The target is a PemK/MazF family toxin from a type II toxin-antitoxin system of Pseudomonas. Its site is a largely hydrophobic surface of helices, strands and loops that also carries several arginines, and a 66-residue minibinder meets it mainly through its second and third helices. All structures here are computed, so every effect on binding is a prediction and not a measurement.

Target sequence: MKKLTTAVDVGQLKQGDIIKLDLDPTVGHEQQDFRPCVVLSVAPWNKAIRGFAFVVPLTNKAHPNPNAEYPALNAEQTDCGIQGTALLDQIRSLDAIGRNGRLVGCVTDQQFIDDLRMAICLIMGVDKSFFAGEES

Starting binder: SRAEDERLQQEAVDLIVEYTADDPDATLDLLIALLVSIRSGVDSRRLKDAVREIVREYRAAKRAAQ

Backbone model:
């Protein structure tokens, strides 16, 4: 695992990277909340925004959320054995340095990334029609 | 101020839409990143400056690749 200590380190992250972050440091046992997250912000964004990364947390528990179409990442879809369900309703732009970020590996299956991108668009209400100028 | 934030955010959106329209996937990825960052409270001037840098480099790379 590589510790992310500078804006250059965070700026080298790419879409599909898996980092561990301190997501919710509160009192008690939640202080052990170093959670794997999938980076969804693209490399030019990460470089330009200087220290922030746009991430989706992963959980190792199946949550009975009846509205969830959350993609599940299998360990074989990564180079690092990380697995879990992508919590799309908890997507955030976070200070990766301030949250003790550590690069673990990356998602190697582009289809999983594409599924996440589409699901986020649906949640945010952004779709292809947002590009108004599309005429073929 | 709030009005200034909204102006900076709108300018950032306009830059992305105008200069990456030939690549809908890039436009989508950048708009998502911008909107999530606005929601997360990232400084609006920082967001606009980052978008200006990205768009400038994107256009230069597209020209050089032709």
């Amino acid at each position: 695992m590589k510790k992310l200590t500078t804006a250059v380190d965070v700026g080298q992250l790419k879409q599909g990277d898996i980092i561990k972050l301190d997501l919710d440091p509160t009192v008690g046992h939640e202080q052990q909340d170093f959670r794997p997250c999938v980076v969804l912000s693209v490399a030019p964004w990460n470089k330009a925004i200087r220290g922030f990364a746009f991430v989706v947390p992963l959980t190792n528990k199946a949550h009975p959320n009846p509205n969830a179409e959350y993609p599940a990442l299998n360990a074989e879809q990564t180079d690092c054995g990380i697995q879990g369900t992508a919590l799309l309703d908890q997507i955030r732009s976070l200070d990766a340095i301030g949250r003790n970020g550590r690069l673990v590996g990356c998602v190697t299956d582009q289809q999983f990334i594409d599924d996440l991108r589409m699901a986020i668009c649906l949640i945010m209400g952004v779709d292809k029609s947002f590009f108004a100028g599309e005429e073929s | 101020s709030r009005a200034e934030d909204e102006r900076l955010q709108q300018e950032a959106v306009d830059l992305i839409v105008e200069y990456t329209a030939d690549d809908p996937d890039a436009t989508l990825d950048l708009l998502i990143a911008l909107l999530v960052s606005i929601r997360s409270g990232v400084d609006s001037r920082r967001l606009k400056d980052a978008v200006r840098e990205i768009v400038r480099e994107y256009r230069a790379a597209k020209r050089a690749a032709q």

Each variant is made from, and compared with, the best design so far, called the incumbent. Changed positions always belong to the binder.

With D to E at position 25, the variant is predicted to perform on par with the starting design, which remains the incumbent. Either acid at this helix 2 position forms a salt bridge with target R117, and the extra methylene brings no evident advantage in this background.

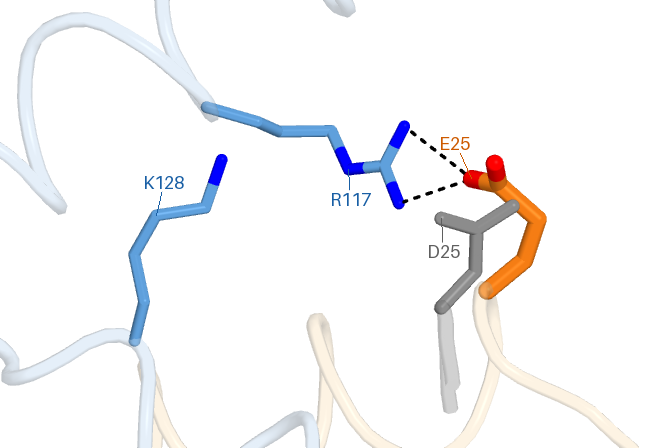
D to E at position 25 is shown with target R117 and K128, with the old side chain gray, the new one orange and target residues blue. Only one of the repeated predictions is pictured each time, with dashes for its possible hydrogen bonds; the discussion ignores those that don't recur across predictions.

Changing A to W at position 33 is predicted to reduce affinity. The alanine, in helix 2, rests against target W45, whereas the tryptophan variant cannot be placed reliably on the target. An indole is probably too large for a space that suits a methyl group.

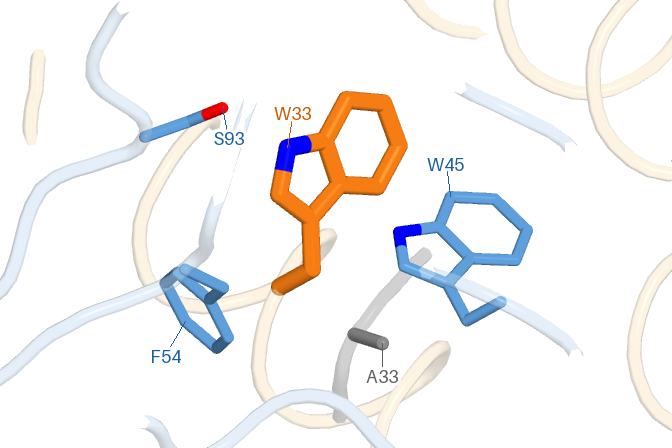
A to W at position 33 is shown with target W45, F54 and S93.

After I to R at position 54, the binder is expected to hold the target more loosely than the incumbent does. From helix 3, the isoleucine covers target P44, W45 and A48. Arginine leaves the binding mode uncertain, perhaps because its charge is poorly accommodated on this nonpolar patch.

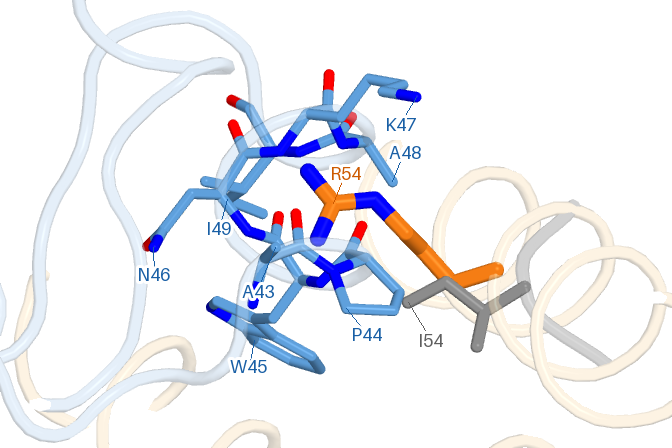
I to R at position 54 is overlaid on the earlier pose, near target P44, W45 and A48.

The change of L to P at position 31 is classed by prediction as affinity-lowering. The leucine touches target F130, and no dependable complex emerges with proline. Lacking a backbone amide hydrogen, proline may distort helix 2 as well as remove that contact.

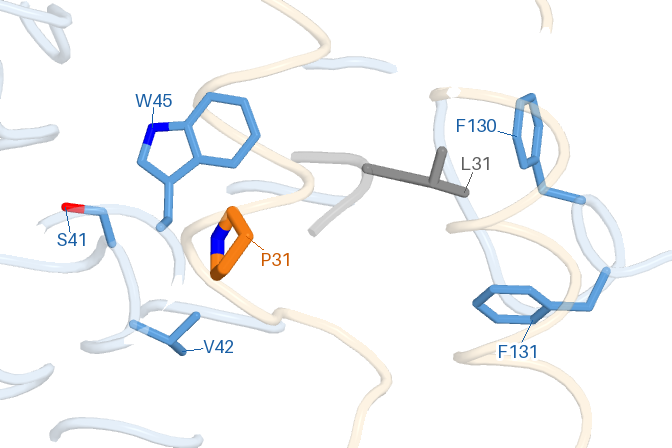
L to P at position 31 is overlaid on the earlier pose, with target F130 and F131.

With I to L at position 32, predicted binding is far better, and this variant becomes the incumbent. Isoleucine contacts target F54, I120 and C121, while leucine contacts target C121 and M124. Moving the branch away from the backbone may improve the fit and favor the helix, although the contacts alone do not explain so large a gain.

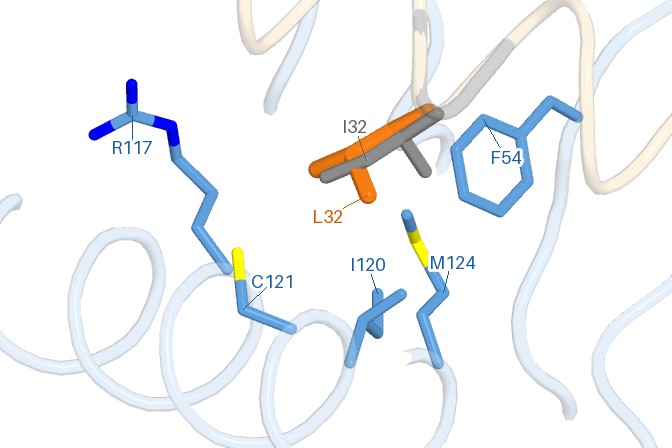
I to L at position 32 is shown with target F54, I120, C121 and M124.

The variant with A to G at position 33 is predicted to perform far worse than the incumbent. Glycine only grazes target W45 and F54, and binder L30 also loses contact with W45. New contacts from binder L28 and L32 to target R117, and from L32 to target F54, do not compensate. The alanine methyl likely both fills space and steadies the helix.

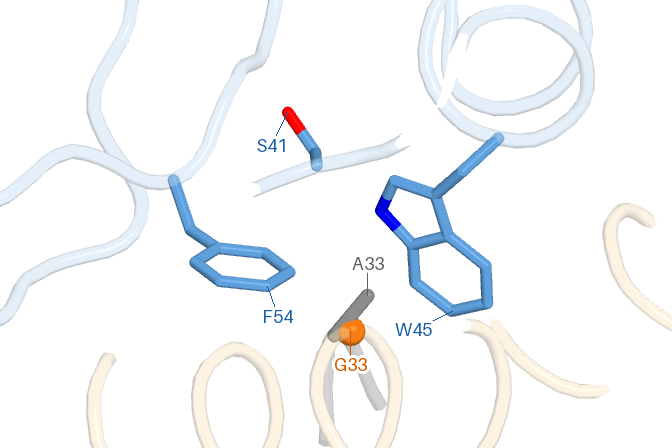
A to G at position 33 is shown with target S41, W45 and F54.

Changing A to L at position 50 is predicted to reduce affinity sharply. The alanine lies against target A48 and I49, and the leucine variant has no well-defined placement. Helix 3 probably approaches too closely here to admit the larger side chain.

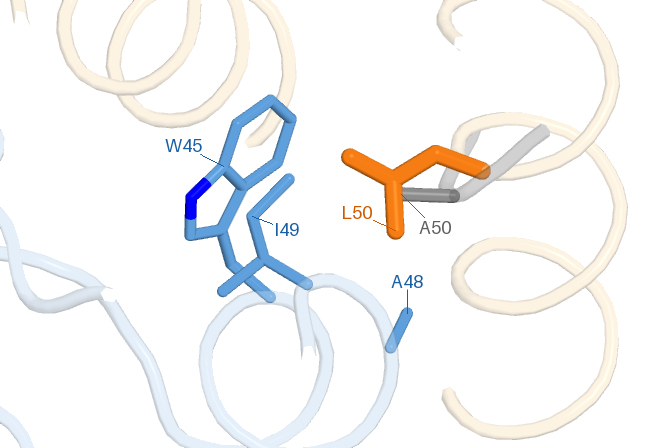
A to L at position 50 is overlaid on the earlier pose, near target W45, A48 and I49.

After A to Y at position 33, the modelled hold on the target is far looser. The alanine's contact with target W45 gives way to an uncertain complex, as it does with tryptophan. Together with the glycine result, this suggests a narrow tolerance for size.

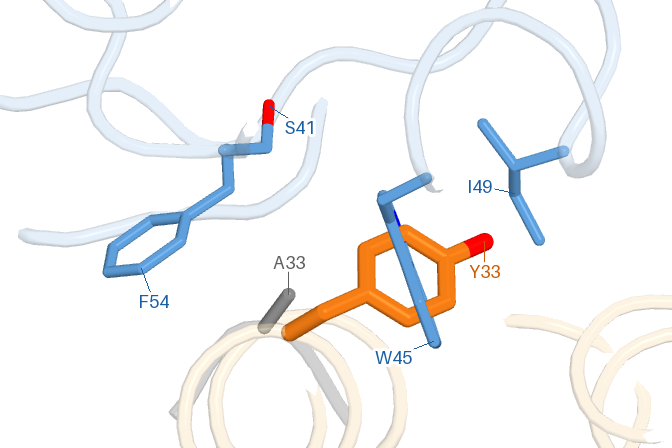
A to Y at position 33 is overlaid on the earlier pose, near target W45, I49 and F54.

The change of D to W at position 25 is computed to be strongly affinity-lowering. Tryptophan lies against target R117 but cannot form the salt bridge, which is the likely cost. Binder L30 also loses its contact with target W45, and binder S37 its hydrogen bond to target S93.

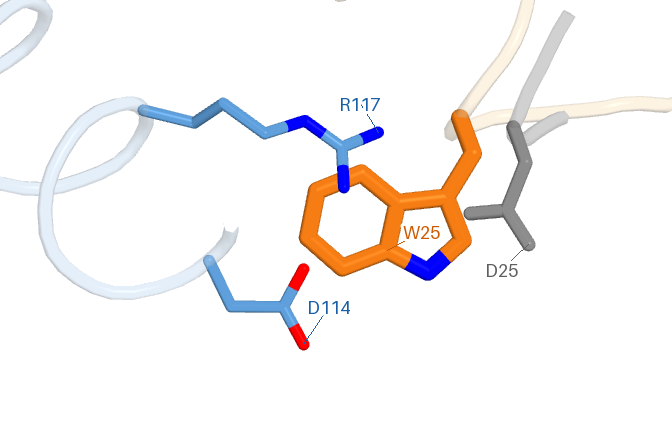
D to W at position 25 is shown with target D114 and R117.

With V to Q at position 36, the binder is expected to bind worse. Glutamine retains the valine's contacts with target F54, I91 and R92 and adds a hydrogen bond to the I91 backbone, while binder T27 and L31 gain contact with target F131. Stripping water from a polar amide may cost more than these additions return.

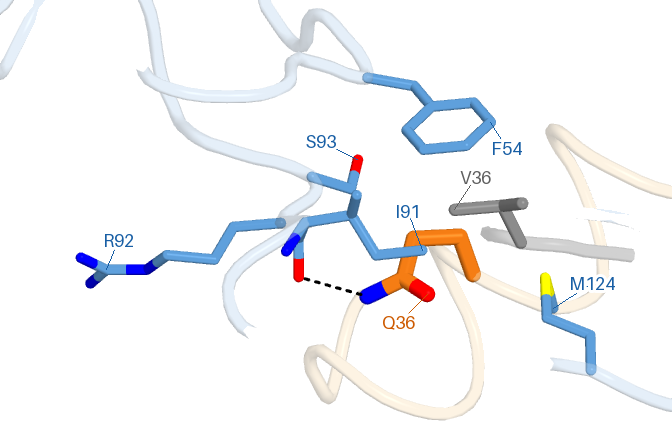
V to Q at position 36 is shown with target F54, I91 and R92.

The variant with R to F at position 46 performs far worse in the prediction. The arginine, in helix 3, donates hydrogen bonds to the backbone of target I49 and R50 and lies along target I49 and F52. Phenylalanine cannot supply those bonds, which may be why its binding mode is unresolved.

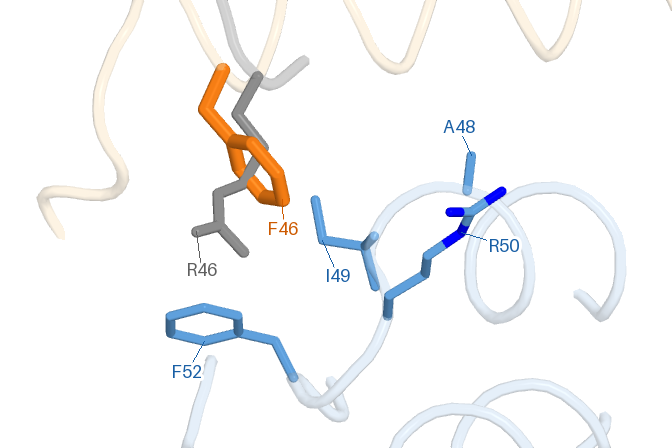
R to F at position 46 is shown with target I49, R50 and F52.

Changing D to E at position 25, now alongside binder L32, is predicted to enhance affinity, and the change is carried forward. Both acids again pair with target R117, so the contacts do not explain why a previously neutral change helps. The longer reach may suit the way the L32 binder sits.

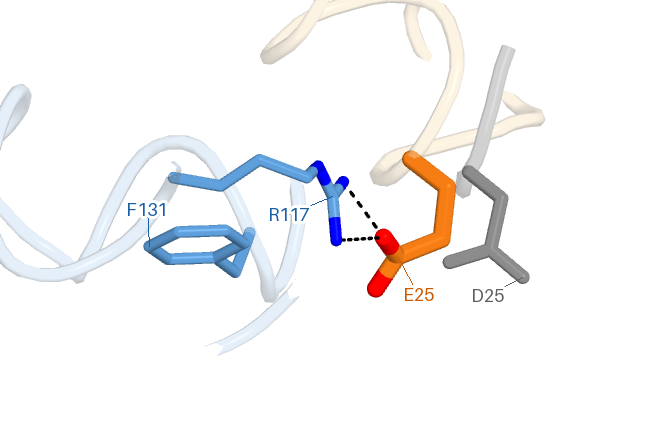
D to E at position 25 is shown with target R117 and F131.

After E to L at position 25, the binder is predicted to hold the target far more loosely. Leucine still touches target R117, as binder L28 now does too, but the salt bridge is gone. As with tryptophan, nonpolar contact seems a poor substitute for a complementary charge.

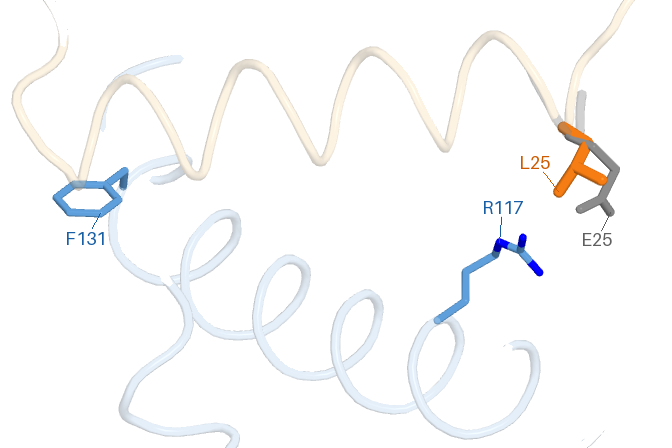
E to L at position 25 is shown with target R117 and F131.

The change of A to F at position 26 is computed to be affinity-enhancing and joins the incumbent. Alanine makes no consistent contact, whereas phenylalanine reaches target V42 and P44, and binder L31 gains contact with target F131. The ring plausibly extends the interface over available hydrophobic surface.

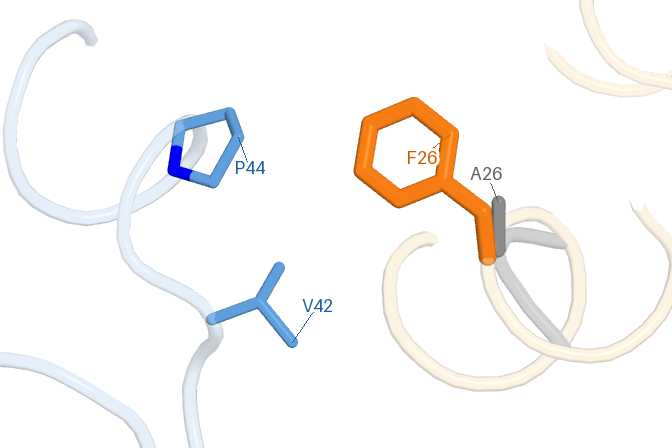
A to F at position 26 is shown with target V42 and P44.

With D to H at position 29, predicted binding is far worse. The aspartate, in helix 2, forms a hydrogen bond with target Q15 and a salt bridge with target R117, and touches target V42. The histidine variant yields no trustworthy arrangement, probably because a bulkier, mostly neutral ring cannot sustain this network.

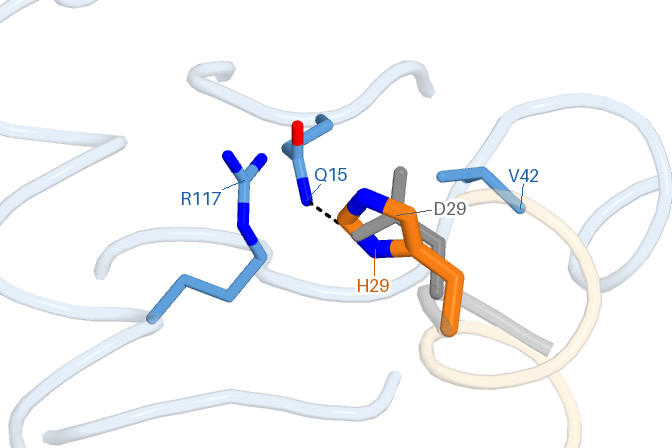
D to H at position 29 is shown with target Q15, V42 and R117.

The variant with V to M at position 13 is predicted to perform on par with the incumbent and is not retained. The valine, in helix 1, has no persistent target contact, and methionine merely brushes target F130, apparently too lightly to matter.

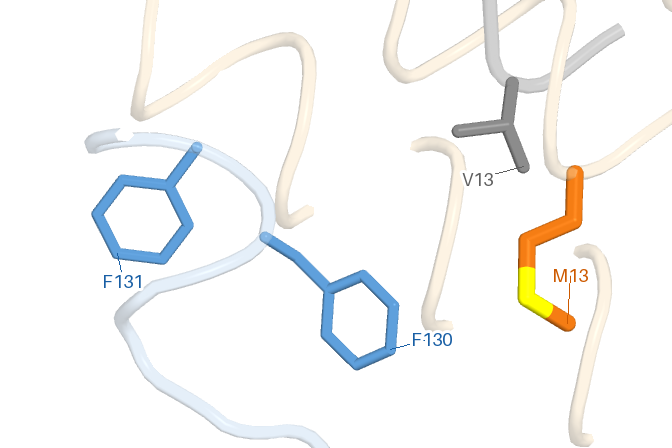
V to M at position 13 is shown with target F130 and F131.

Changing Y to A at position 19 is predicted to preserve affinity, and the incumbent stands. Neither side chain engages the target steadily, consistent with helix 1 lying largely outside the interface.

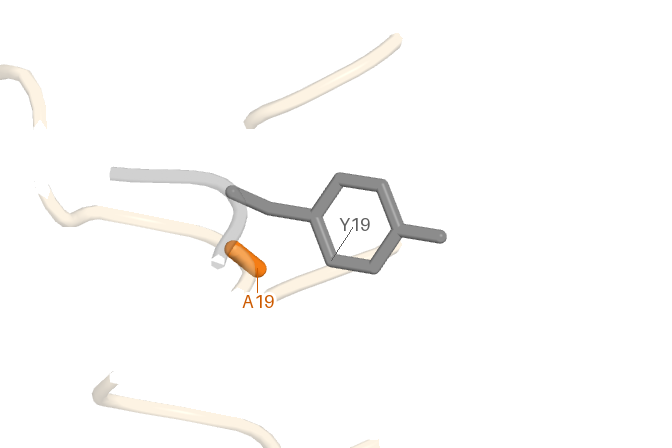
Y to A at position 19 is shown with no target residue near enough to draw.

The best design combines I to L at position 32, D to E at position 25 and A to F at position 26, and is predicted to bind far better than the start, with a confidently modelled interface.

Final binder: SRAEDERLQQEAVDLIVEYTADDPEFTLDLLLALLVSIRSGVDSRRLKDAVREIVREYRAAKRAAQ

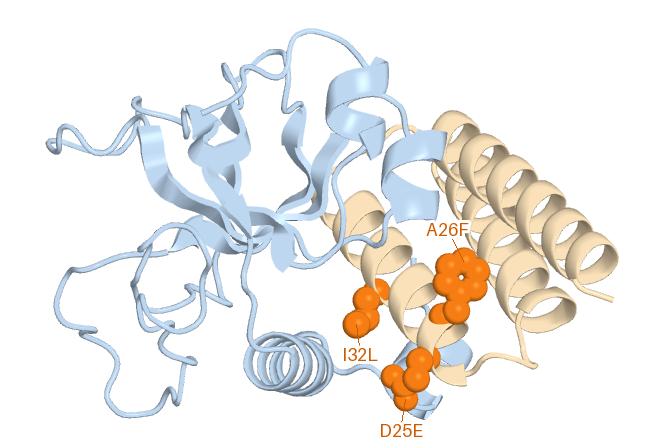
The final complex is shown with the target pale blue, the binder pale orange and the side chains that differ from the start as orange spheres.

The predictions favor a binder whose second helix pairs closely fitted hydrophobic side chains with acids directed at target R117: glutamate at position 25 and aspartate at 29, the latter also reaching target Q15. Along that helix they favor phenylalanine at 26 over target V42 and P44, leucine at 31 beside target F131, leucine at 32 against target F54 and C121, alanine at 33 against target W45, and valine at 36 near target F54 and I91. In helix 3 they favor arginine at 46 to bond with the target backbone, a small alanine at 50, and isoleucine at 54 on the patch around target W45.

They disfavor losing either acid, adding bulk at 33 or 50, placing glycine at 33 or proline at 31, introducing polar or charged groups at 36 or 54, and trading the hydrogen bonds of position 46 for an aromatic ring. The changes tested in helix 1 make little predicted difference.